# Designing a nanobody against a pyrimidine/purine nucleoside phosphorylase

An arginine sits on a strand of our target, in a region rich in phenylalanines, offering a partner a positive charge, a long flank to lie against and hydrogen-bonding groups. The target is a pyrimidine/purine nucleoside phosphorylase from unclassified Nitrosomonadales, possibly one domain of it, and the binder is a 125-residue nanobody. Every structure here, and every gain, loss or tie, comes from computation rather than experiment.

Target sequence: MSDRFDNVSVGKKANVFFDGKCVSHSVFFPDGTRKTVGVIMPGSQLTFNVGAPELMEITGGTCEVKIAGEPVFKIYAAGTSFKVAENSSFEIHAKDEVNYVCSFG

Starting nanobody: EVQLVESGGGLVEAGGSLRLSCVASGLTFSRYNMAWFRQVPGQEREFVSHINSRGGTTYYADSVKGRFTISRDNAKNAMYLQMNELKPDDTAVYYCAAYLGRDVTGDNEGLYSFWGQGTQVTVSS

The predicted pose of the binder on its target:
Amino acid sequence: MSDRFDNVSVGKKANVFFDGKCVSHSVFFPDGTRKTVGVIMPGSQLTFNVGAPELMEITGGTCEVKIAGEPVFKIYAAGTSFKVAENSSFEIHAKDEVNYVCSFG
Amino acid sequence: EVQLVESGGGLVEAGGSLRLSCVASGLTFSRYNMAWFRQVPGQEREFVSHINSRGGTTYYADSVKGRFTISRDNAKNAMYLQMNELKPDDTAVYYCAAYLGRDVTGDNEGLYSFWGQGTQVTVSS
């Protein structure tokens, strides 16, 4: 995974979730599609409800994730990813800072 | 190429009604959350209403709640805004917008990947 995106526009206003426990910026590609680049703060245990399908790529740190309908939490470290189905949810636990890229659709 | 095309704007007397339409092409419409924003020249764009991709969840700005109804028809790739009891303060260019993402209120314009060209609504007193 490259450590940066080239030829993109960046939304100046941050997306802030859970009182600042998760913060991201939207990144817009030439074809108009959007990804988000974000961070989940240490000590966070967050549940995200998903609309369109998501690909969550962990780019830094390690987290534990439980996807709705699956029986257990699994560990995801930097360089790994997980998918969340349309209209589903996931719970993510970050002991330390976790960096990610989220793609939709 | 993704295109969002608004229609249905025009001149209407205060207390009247209009129905705006937004037709989308070049995307899988049923996966996109949709919204209406409006803008008076020289002012910031204002959130009006949002509808999630499946149509089950809607949000409205307080200024239009109870008067405006957002809806969508995924088979027709269309979103609508029924505007009742129109007031002069509703005069603006109305834009449709689309994004893929989580089910949220949708009032942050930075979420939206695609925007229409706008349709003028003018409410006369």
């Amino acid at each position: 995974m490259s450590d940066r995106f080239d030829n993109v526009s960046v939304g100046k206003k941050a997306n802030v979730f859970f009182d600042g426990k998760c913060v991201s910026h939207s990144v817009f590609f030439p074809d108009g599609t959007r990804k988000t680049v974000g961070v989940i703060m240490p000590g966070s245990q967050l549940t995200f409800n998903v609309g369109a399908p998501e690909l969550m790529e962990i780019t830094g740190g390690t987290c534990e994730v439980k996807i709705a309908g699956e029986p257990v939490f699994k560990i995801y470290a930097a360089g790994t990813s997980f998918k969340v189905a349309e209209n589903s949810s996931f719970e993510i636990h970050a002991k330390d800072e976790v960096n990610y890229v989220c793609s939709f659709g | 190429e993704v295109q969002l095309v608004e229609s249905g704007g025009g001149l209407v007397e205060a207390g009247g009604s209009l129905r705006l339409s937004c037709v989308a092409s070049g995307l899988t419409f049923s996966r996109y959350n949709m919204a209406w924003f409006r803008q008076v020249p020289g002012q910031e764009r204002e959130f009006v209403s949002h509808i999630n991709s499946r149509g089950g969840t809607t949000y409205y700005a307080d200024s239009v709640k109870g008067r405006f109804t957002i809806s969508r028809d995924n088979a027709k790739n269309a979103m609508y805004l029924q505007m009742n009891e129109l007031k002069p303060d509703d005069t603006a260019v109305y834009y449709c917008a689309a994004y893929l993402g989580r089910d949220v209120t949708g009032d942050n314009e930075g979420l939206y990947s695609f925007w229409g060209q706008g349709t003028q609504v003018t409410v006369s007193s």

Residues are numbered sequentially along each chain, not by an antibody scheme, and replacements always refer to the binder. Each variant is built on, and compared with, the best design so far, called the current lead. We begin with the starting nanobody, which cannot be placed reliably on the target.

## L100F + G110R

The first variant puts an aromatic ring and a positive charge into CDR3, where neither L100 nor G110 has contacts we can trust. The modelled interface deteriorates. The placement stays uncertain, leaving no structural explanation.

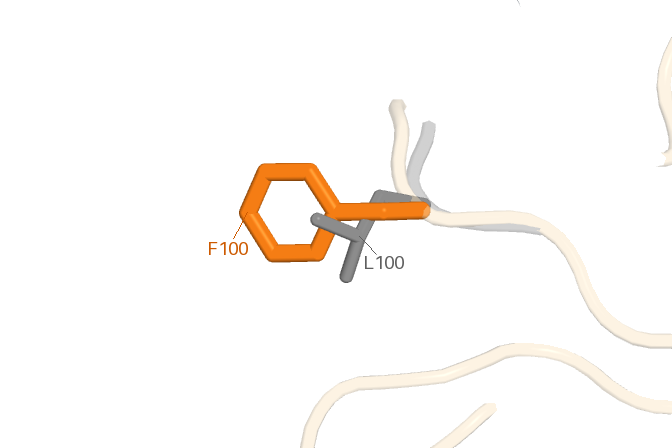
L100F, with no target residue near enough to draw; close-ups show old side chains in gray, new ones in orange and target residues in blue. Here and below, any dashes link polar atoms that lie close in one sampled model; a bond that most other predictions lack is treated as absent in the text.

## S113R

Arginine replaces a small CDR3 serine with no established partner. This variant's modelled interface also deteriorates, and it finds no dependable binding mode.

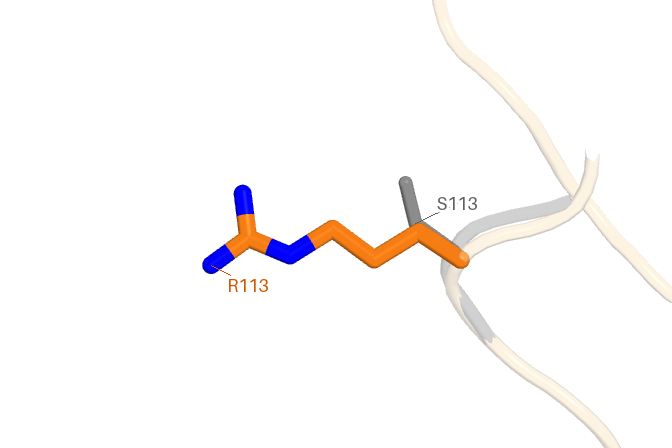
S113R, with no target residue close enough to show.

## Y99R + S113K

Both replacements add positive charge to CDR3, at positions whose contacts are unknown. The result is a poorer modelled interface. With the pose unresolved, neither can be singled out.

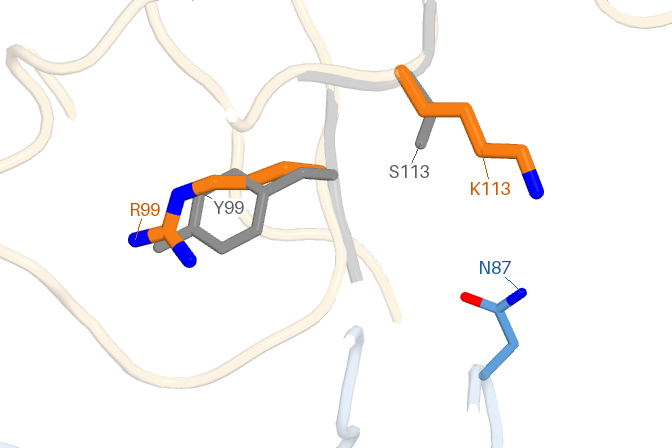
Y99R + S113K, drawn with target N87.

## Y112R

CDR3 residue Y112, likewise without known partners, trades its ring for a charged chain. The modelled interface deteriorates, and again there are no trustworthy contacts to interpret.

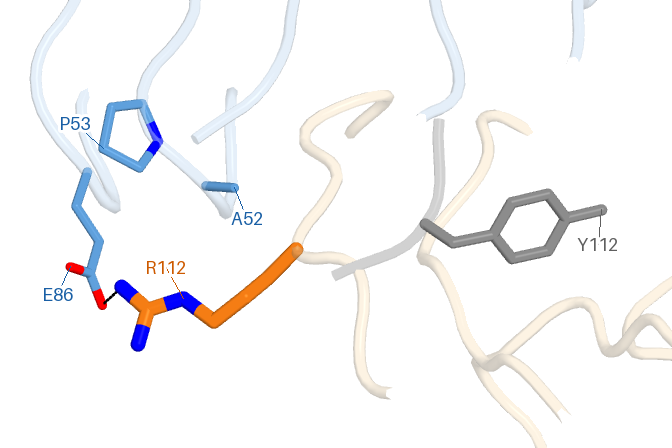
Y112R, drawn with target A52, P53 and E86.

## G110N

G110, which has no defined contacts, receives a small amide side chain. Now the modelled interface improves, and this variant becomes the current lead.

A credible pose emerges, with N110 resting against target G11 and making a backbone hydrogen bond to target S26. Asparagine is less flexible than glycine, so it may steady CDR3 in a shape that suits the target's strands.

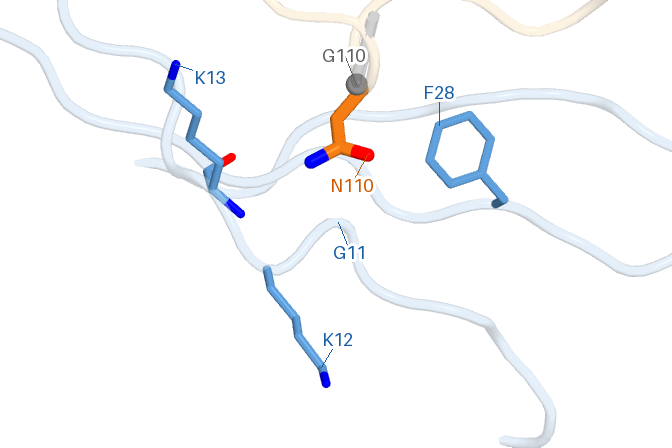
G110N with target G11, K12, K13 and F28.

## R102H + S113N

In CDR3, R102 lies against target F48 and E54, forming a salt bridge with the latter, while S113 only grazes target F28, G32 and R34. Replacing both improves the modelled interface, and the pair is carried forward.

H102 keeps the same packing partners and hydrogen-bonds to target E54. N113 settles against target F28 and R34 and hydrogen-bonds to the backbone of G32. Binder R31 also gains contact with target A52. A ring beside phenylalanine and an amide that reaches farther than serine are both plausible benefits, but we cannot separate them.

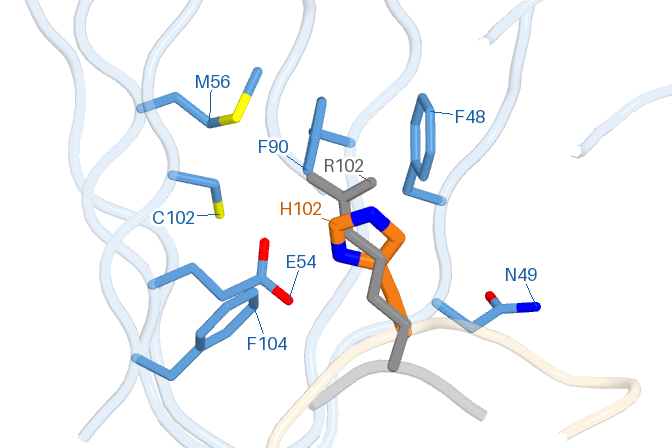
R102H with nearby target residues, including F48, E54, F90 and F104.

## L111W + Y112L

L111 makes a backbone hydrogen bond to target R34, and its CDR3 neighbour Y112 brushes target F28. With both replaced, the modelled interface deteriorates sharply. No reliable pose survives. Tryptophan may crowd the backbone pairing, or the tyrosine may have supported the loop.

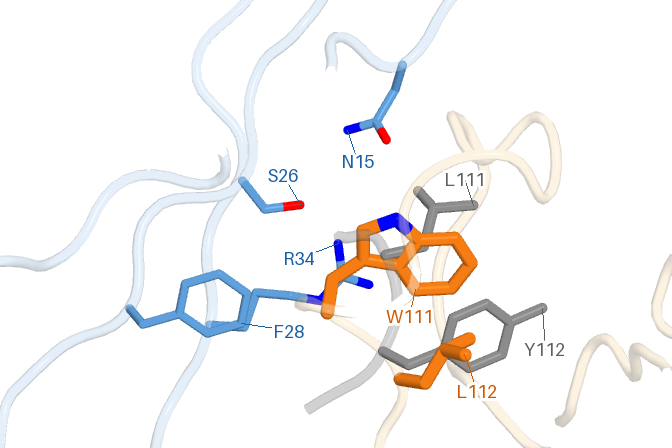
L111W + Y112L with target N15, S26, F28 and R34.

## L100T

L100 also makes a backbone hydrogen bond to target R34, and it packs against target A52 and F104. Threonine brings a large deterioration in the modelled interface.

Yet T100 keeps those contacts and adds a hydrogen bond to the backbone of target A52. Binder Y99 now reaches target R34, and binder H102 reaches target F17 and F90. The contacts alone do not explain the loss, though a short polar side chain may cover this nonpolar patch less well.

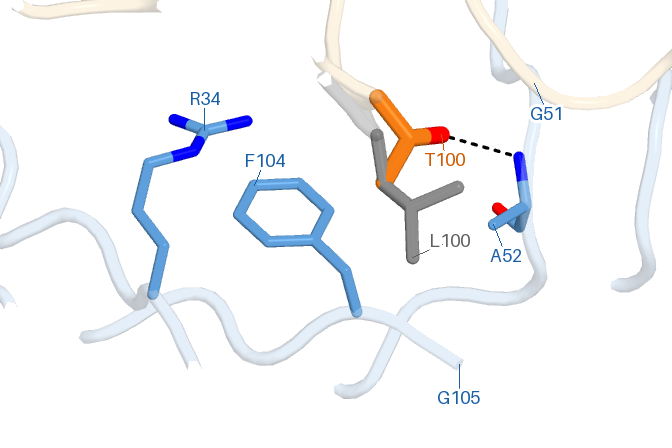
L100T with target R34, G51, A52, F104 and G105.

## D103F

CDR3 residue D103 rests against target F17, and the replacement offers that ring an aromatic partner. The modelled interface deteriorates greatly, and the pose becomes uncertain. Perhaps the ring is too large, or the aspartate helps shape the loop.

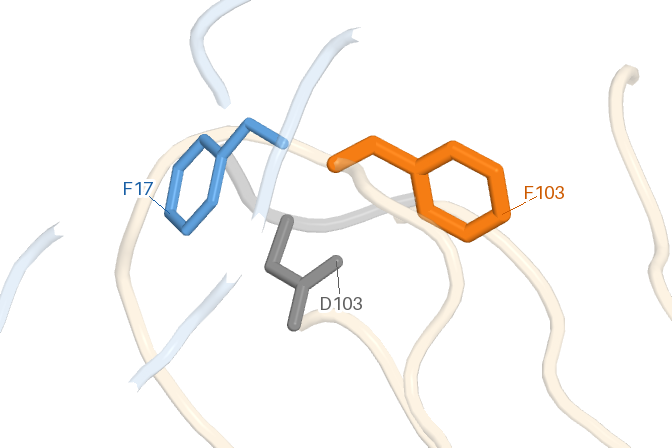
D103F beside target F17.

## N108R

N108, in CDR3, packs against target K13 and hydrogen-bonds to N15 and to the backbone of K13 and A14. Arginine leaves the modelled interface far poorer, with no dependable placement. These bonds probably need the short reach of asparagine, and a positive charge beside target K13 may add to the cost.

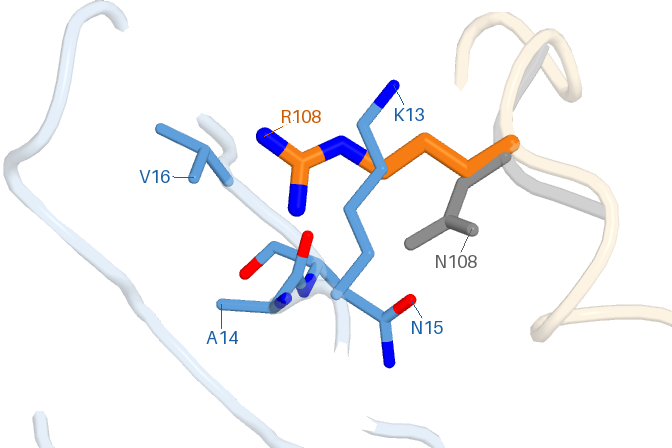
N108R overlaid on the earlier design's pose, with target K13, A14, N15 and V16.

## S53W + L100I

S53, in CDR2, makes only glancing contact with target G51 and N87. L100 has its backbone bond to target R34 and its packing on A52 and F104. The modelled interface deteriorates in this variant.

W53 spreads over target N49, V50 and G51 and hydrogen-bonds to N87, while I100 keeps leucine's contacts. Binder N113 gains a hydrogen bond to target R34 but leaves F28, and binder R31 leaves target P53. Either replacement might shift the binder enough to offset the new contacts.

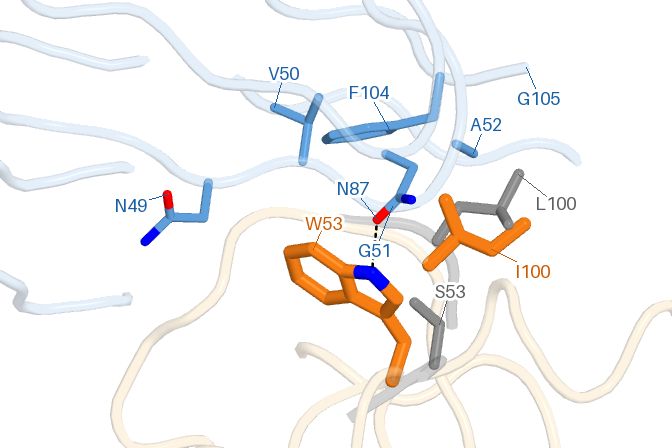
S53W + L100I with target residues including N49, G51, A52, N87 and F104.

## L111E

L111, whose contact is its backbone bond to target R34, becomes a glutamate. Here too the modelled interface deteriorates.

E111 keeps that bond and packs against target N15, but forms no salt bridge with R34. Binder D103 gains contact with target N49, while binder N113 loses target F28. An unpaired charge at the interface may be the cost.

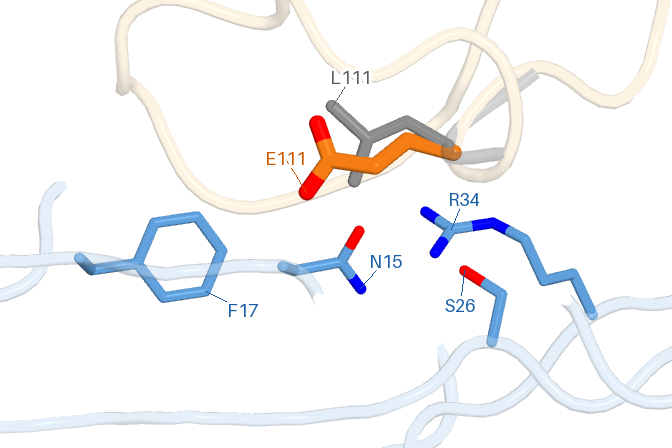
L111E with target N15, F17, S26 and R34.

## R54K + G101F

R54, in CDR2, leans on target N87. G101, in CDR3, lightly touches target R34, G51, E54 and F104. A steep deterioration of the modelled interface follows, and the binder can no longer be placed with confidence. The glycine's enclosed position suggests little room for a ring, although R54K may contribute.

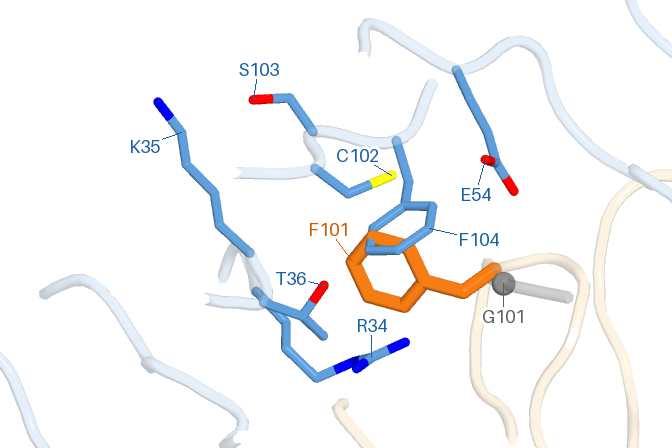
G101F overlaid on the earlier design's pose, with target residues including R34, T36, E54 and F104.

## S53N

This time S53, which skims target G51 and N87, is replaced alone. The modelled interface improves, giving a new current lead.

N53 hydrogen-bonds to target N87. The amide seems to span a gap that serine cannot, without adding much bulk.

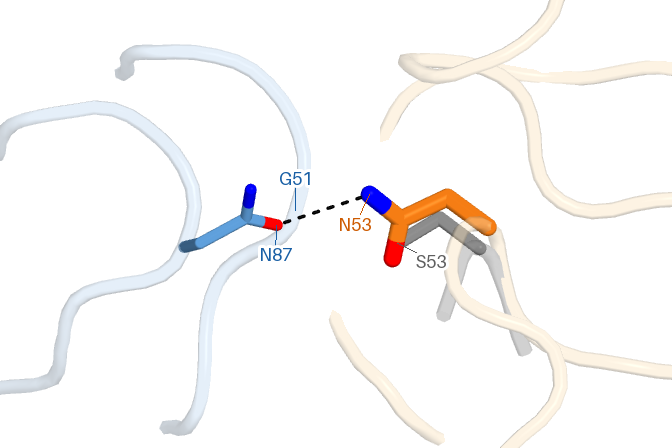
S53N with target G51 and N87.

## D107E

D107, in CDR3, has no persistent contact with the target, and glutamate lengthens it while keeping the charge. The modelled interface is essentially unchanged, so the current lead stands. E107 finds no partner either, which probably explains the tie.

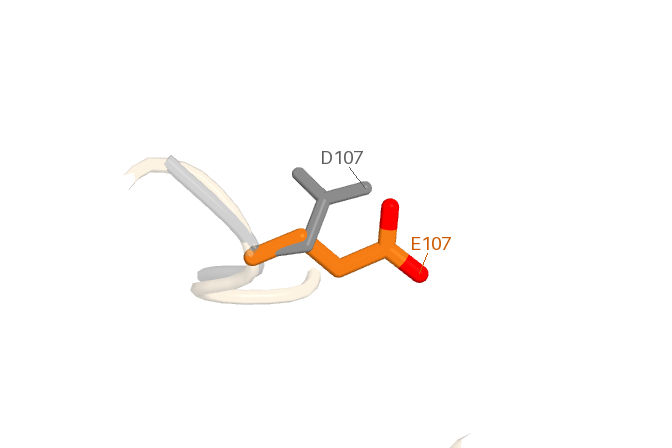
D107E, with no target residue within drawing range.

## R31G + G101K

R31, in CDR1, lies against target A52 and P53 and forms a salt bridge with E86. G101 sits close to target R34, G51, E54 and F104. The modelled interface deteriorates severely, and the pose is lost. Removing the salt bridge or forcing lysine into a tight space could each be responsible.

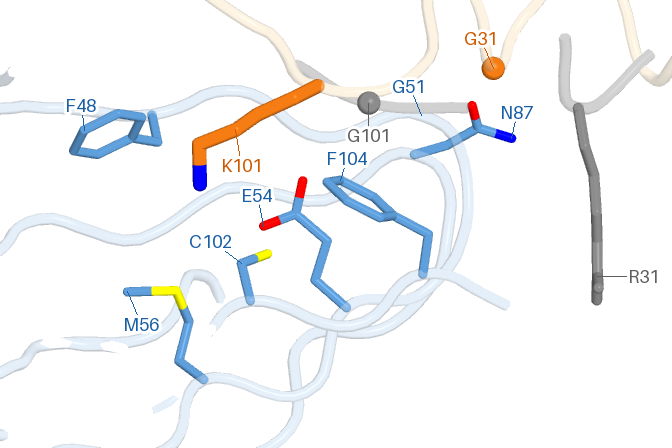
R31G + G101K with target residues including F48, G51, E54, N87 and F104.

## G56D + F114L

G56, in CDR2, makes no lasting target contact, and F114, in CDR3, just grazes target G32. Together the replacements improve the modelled interface, and both join the current lead.

Neither new residue holds a steady contact, but binder R54 gains a hydrogen bond to target N87. The benefit may be indirect, through loop shape, and cannot be assigned to either replacement.

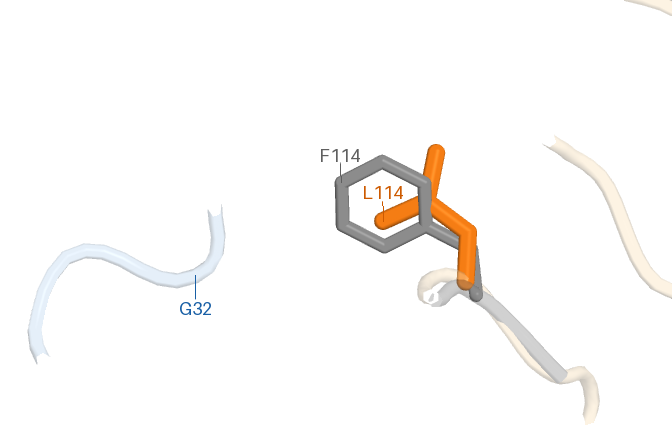
F114L beside target G32.

## G101S + Y112R

G101, near target R34, G51, E54 and F104, takes a small side chain, while Y112 gives up the ring that brushes target F28. The modelled interface deteriorates markedly, leaving no credible pose. Even serine may be too large at position 101, but Y112R was also unfavorable alone in the starting design.

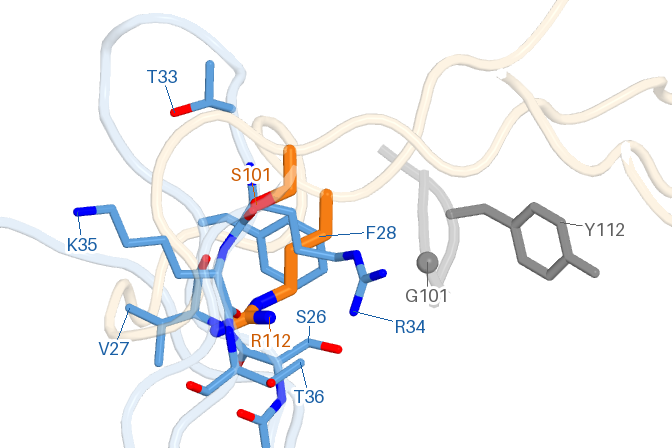
G101S + Y112R overlaid on the earlier design's pose, with target residues including S26, F28, R34 and T36.

## N53L + N108Q

N53 packs on target G51 and hydrogen-bonds to N87. N108 bonds to target N15 and the backbone of K13 and A14. Replacing both causes a large deterioration in the modelled interface.

L53 stays against target G51 but cannot bond to N87 through its side chain. Q108 packs on target N15 and bonds to the backbone of V16, abandoning the original network. Binder R31 also loses target P53, and binder R54 its packing on target N87. Both the polarity and the length of asparagine appear useful, though their shares are unresolved.

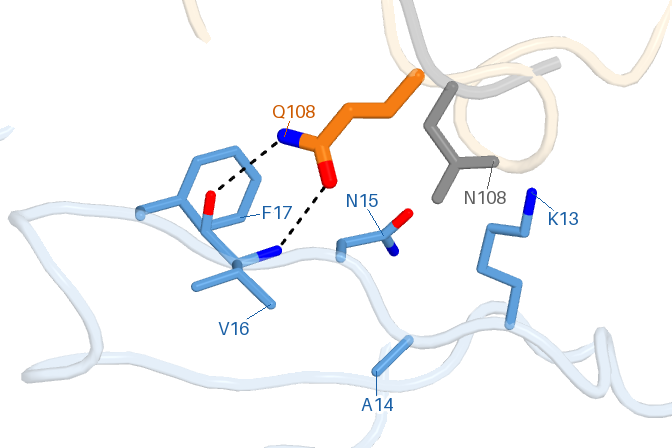
N108Q with target K13, A14, N15, V16 and F17.

## What this target wants from a binder

The best design carries S53N + G56D + R102H + G110N + S113N + F114L. Its modelled interface is greatly improved over the start and is predicted with confidence.

Final nanobody: EVQLVESGGGLVEAGGSLRLSCVASGLTFSRYNMAWFRQVPGQEREFVSHINNRGDTTYYADSVKGRFTISRDNAKNAMYLQMNELKPDDTAVYYCAAYLGHDVTGDNENLYNLWGQGTQVTVSS

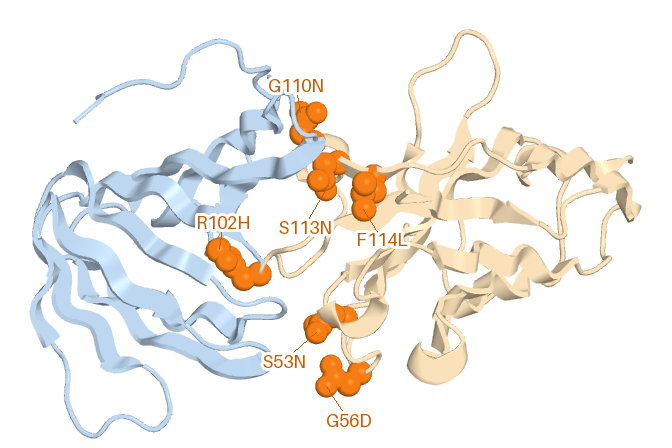
The final complex, with the target in pale blue, the binder in pale orange and the changed side chains as orange spheres.

The predictions favor a CDR3 that makes backbone hydrogen bonds to the target's strands, from L100 and L111 to target R34 and from N110 to target S26. They favor leucine at binder position 100, covering target A52 and F104, and a side chain such as histidine at 102 that can both pack on target F48 and bond to E54.

Short amides suit the polar contacts: binder N108 at target K13, A14 and N15, binder N113 at target F28, G32 and R34, and binder N53 at target N87. Binder R54 also bonds to target N87, while binder R31 supplies a positive partner for target E86.

The predictions argue against a longer side chain at binder position 108, an aromatic ring at 103, threonine at 100 and glutamate at 111. G101 is best kept too, although it was only ever replaced alongside another residue. Throughout, a close fit that preserves existing hydrogen bonds tends to fare better in the models than added bulk or charge.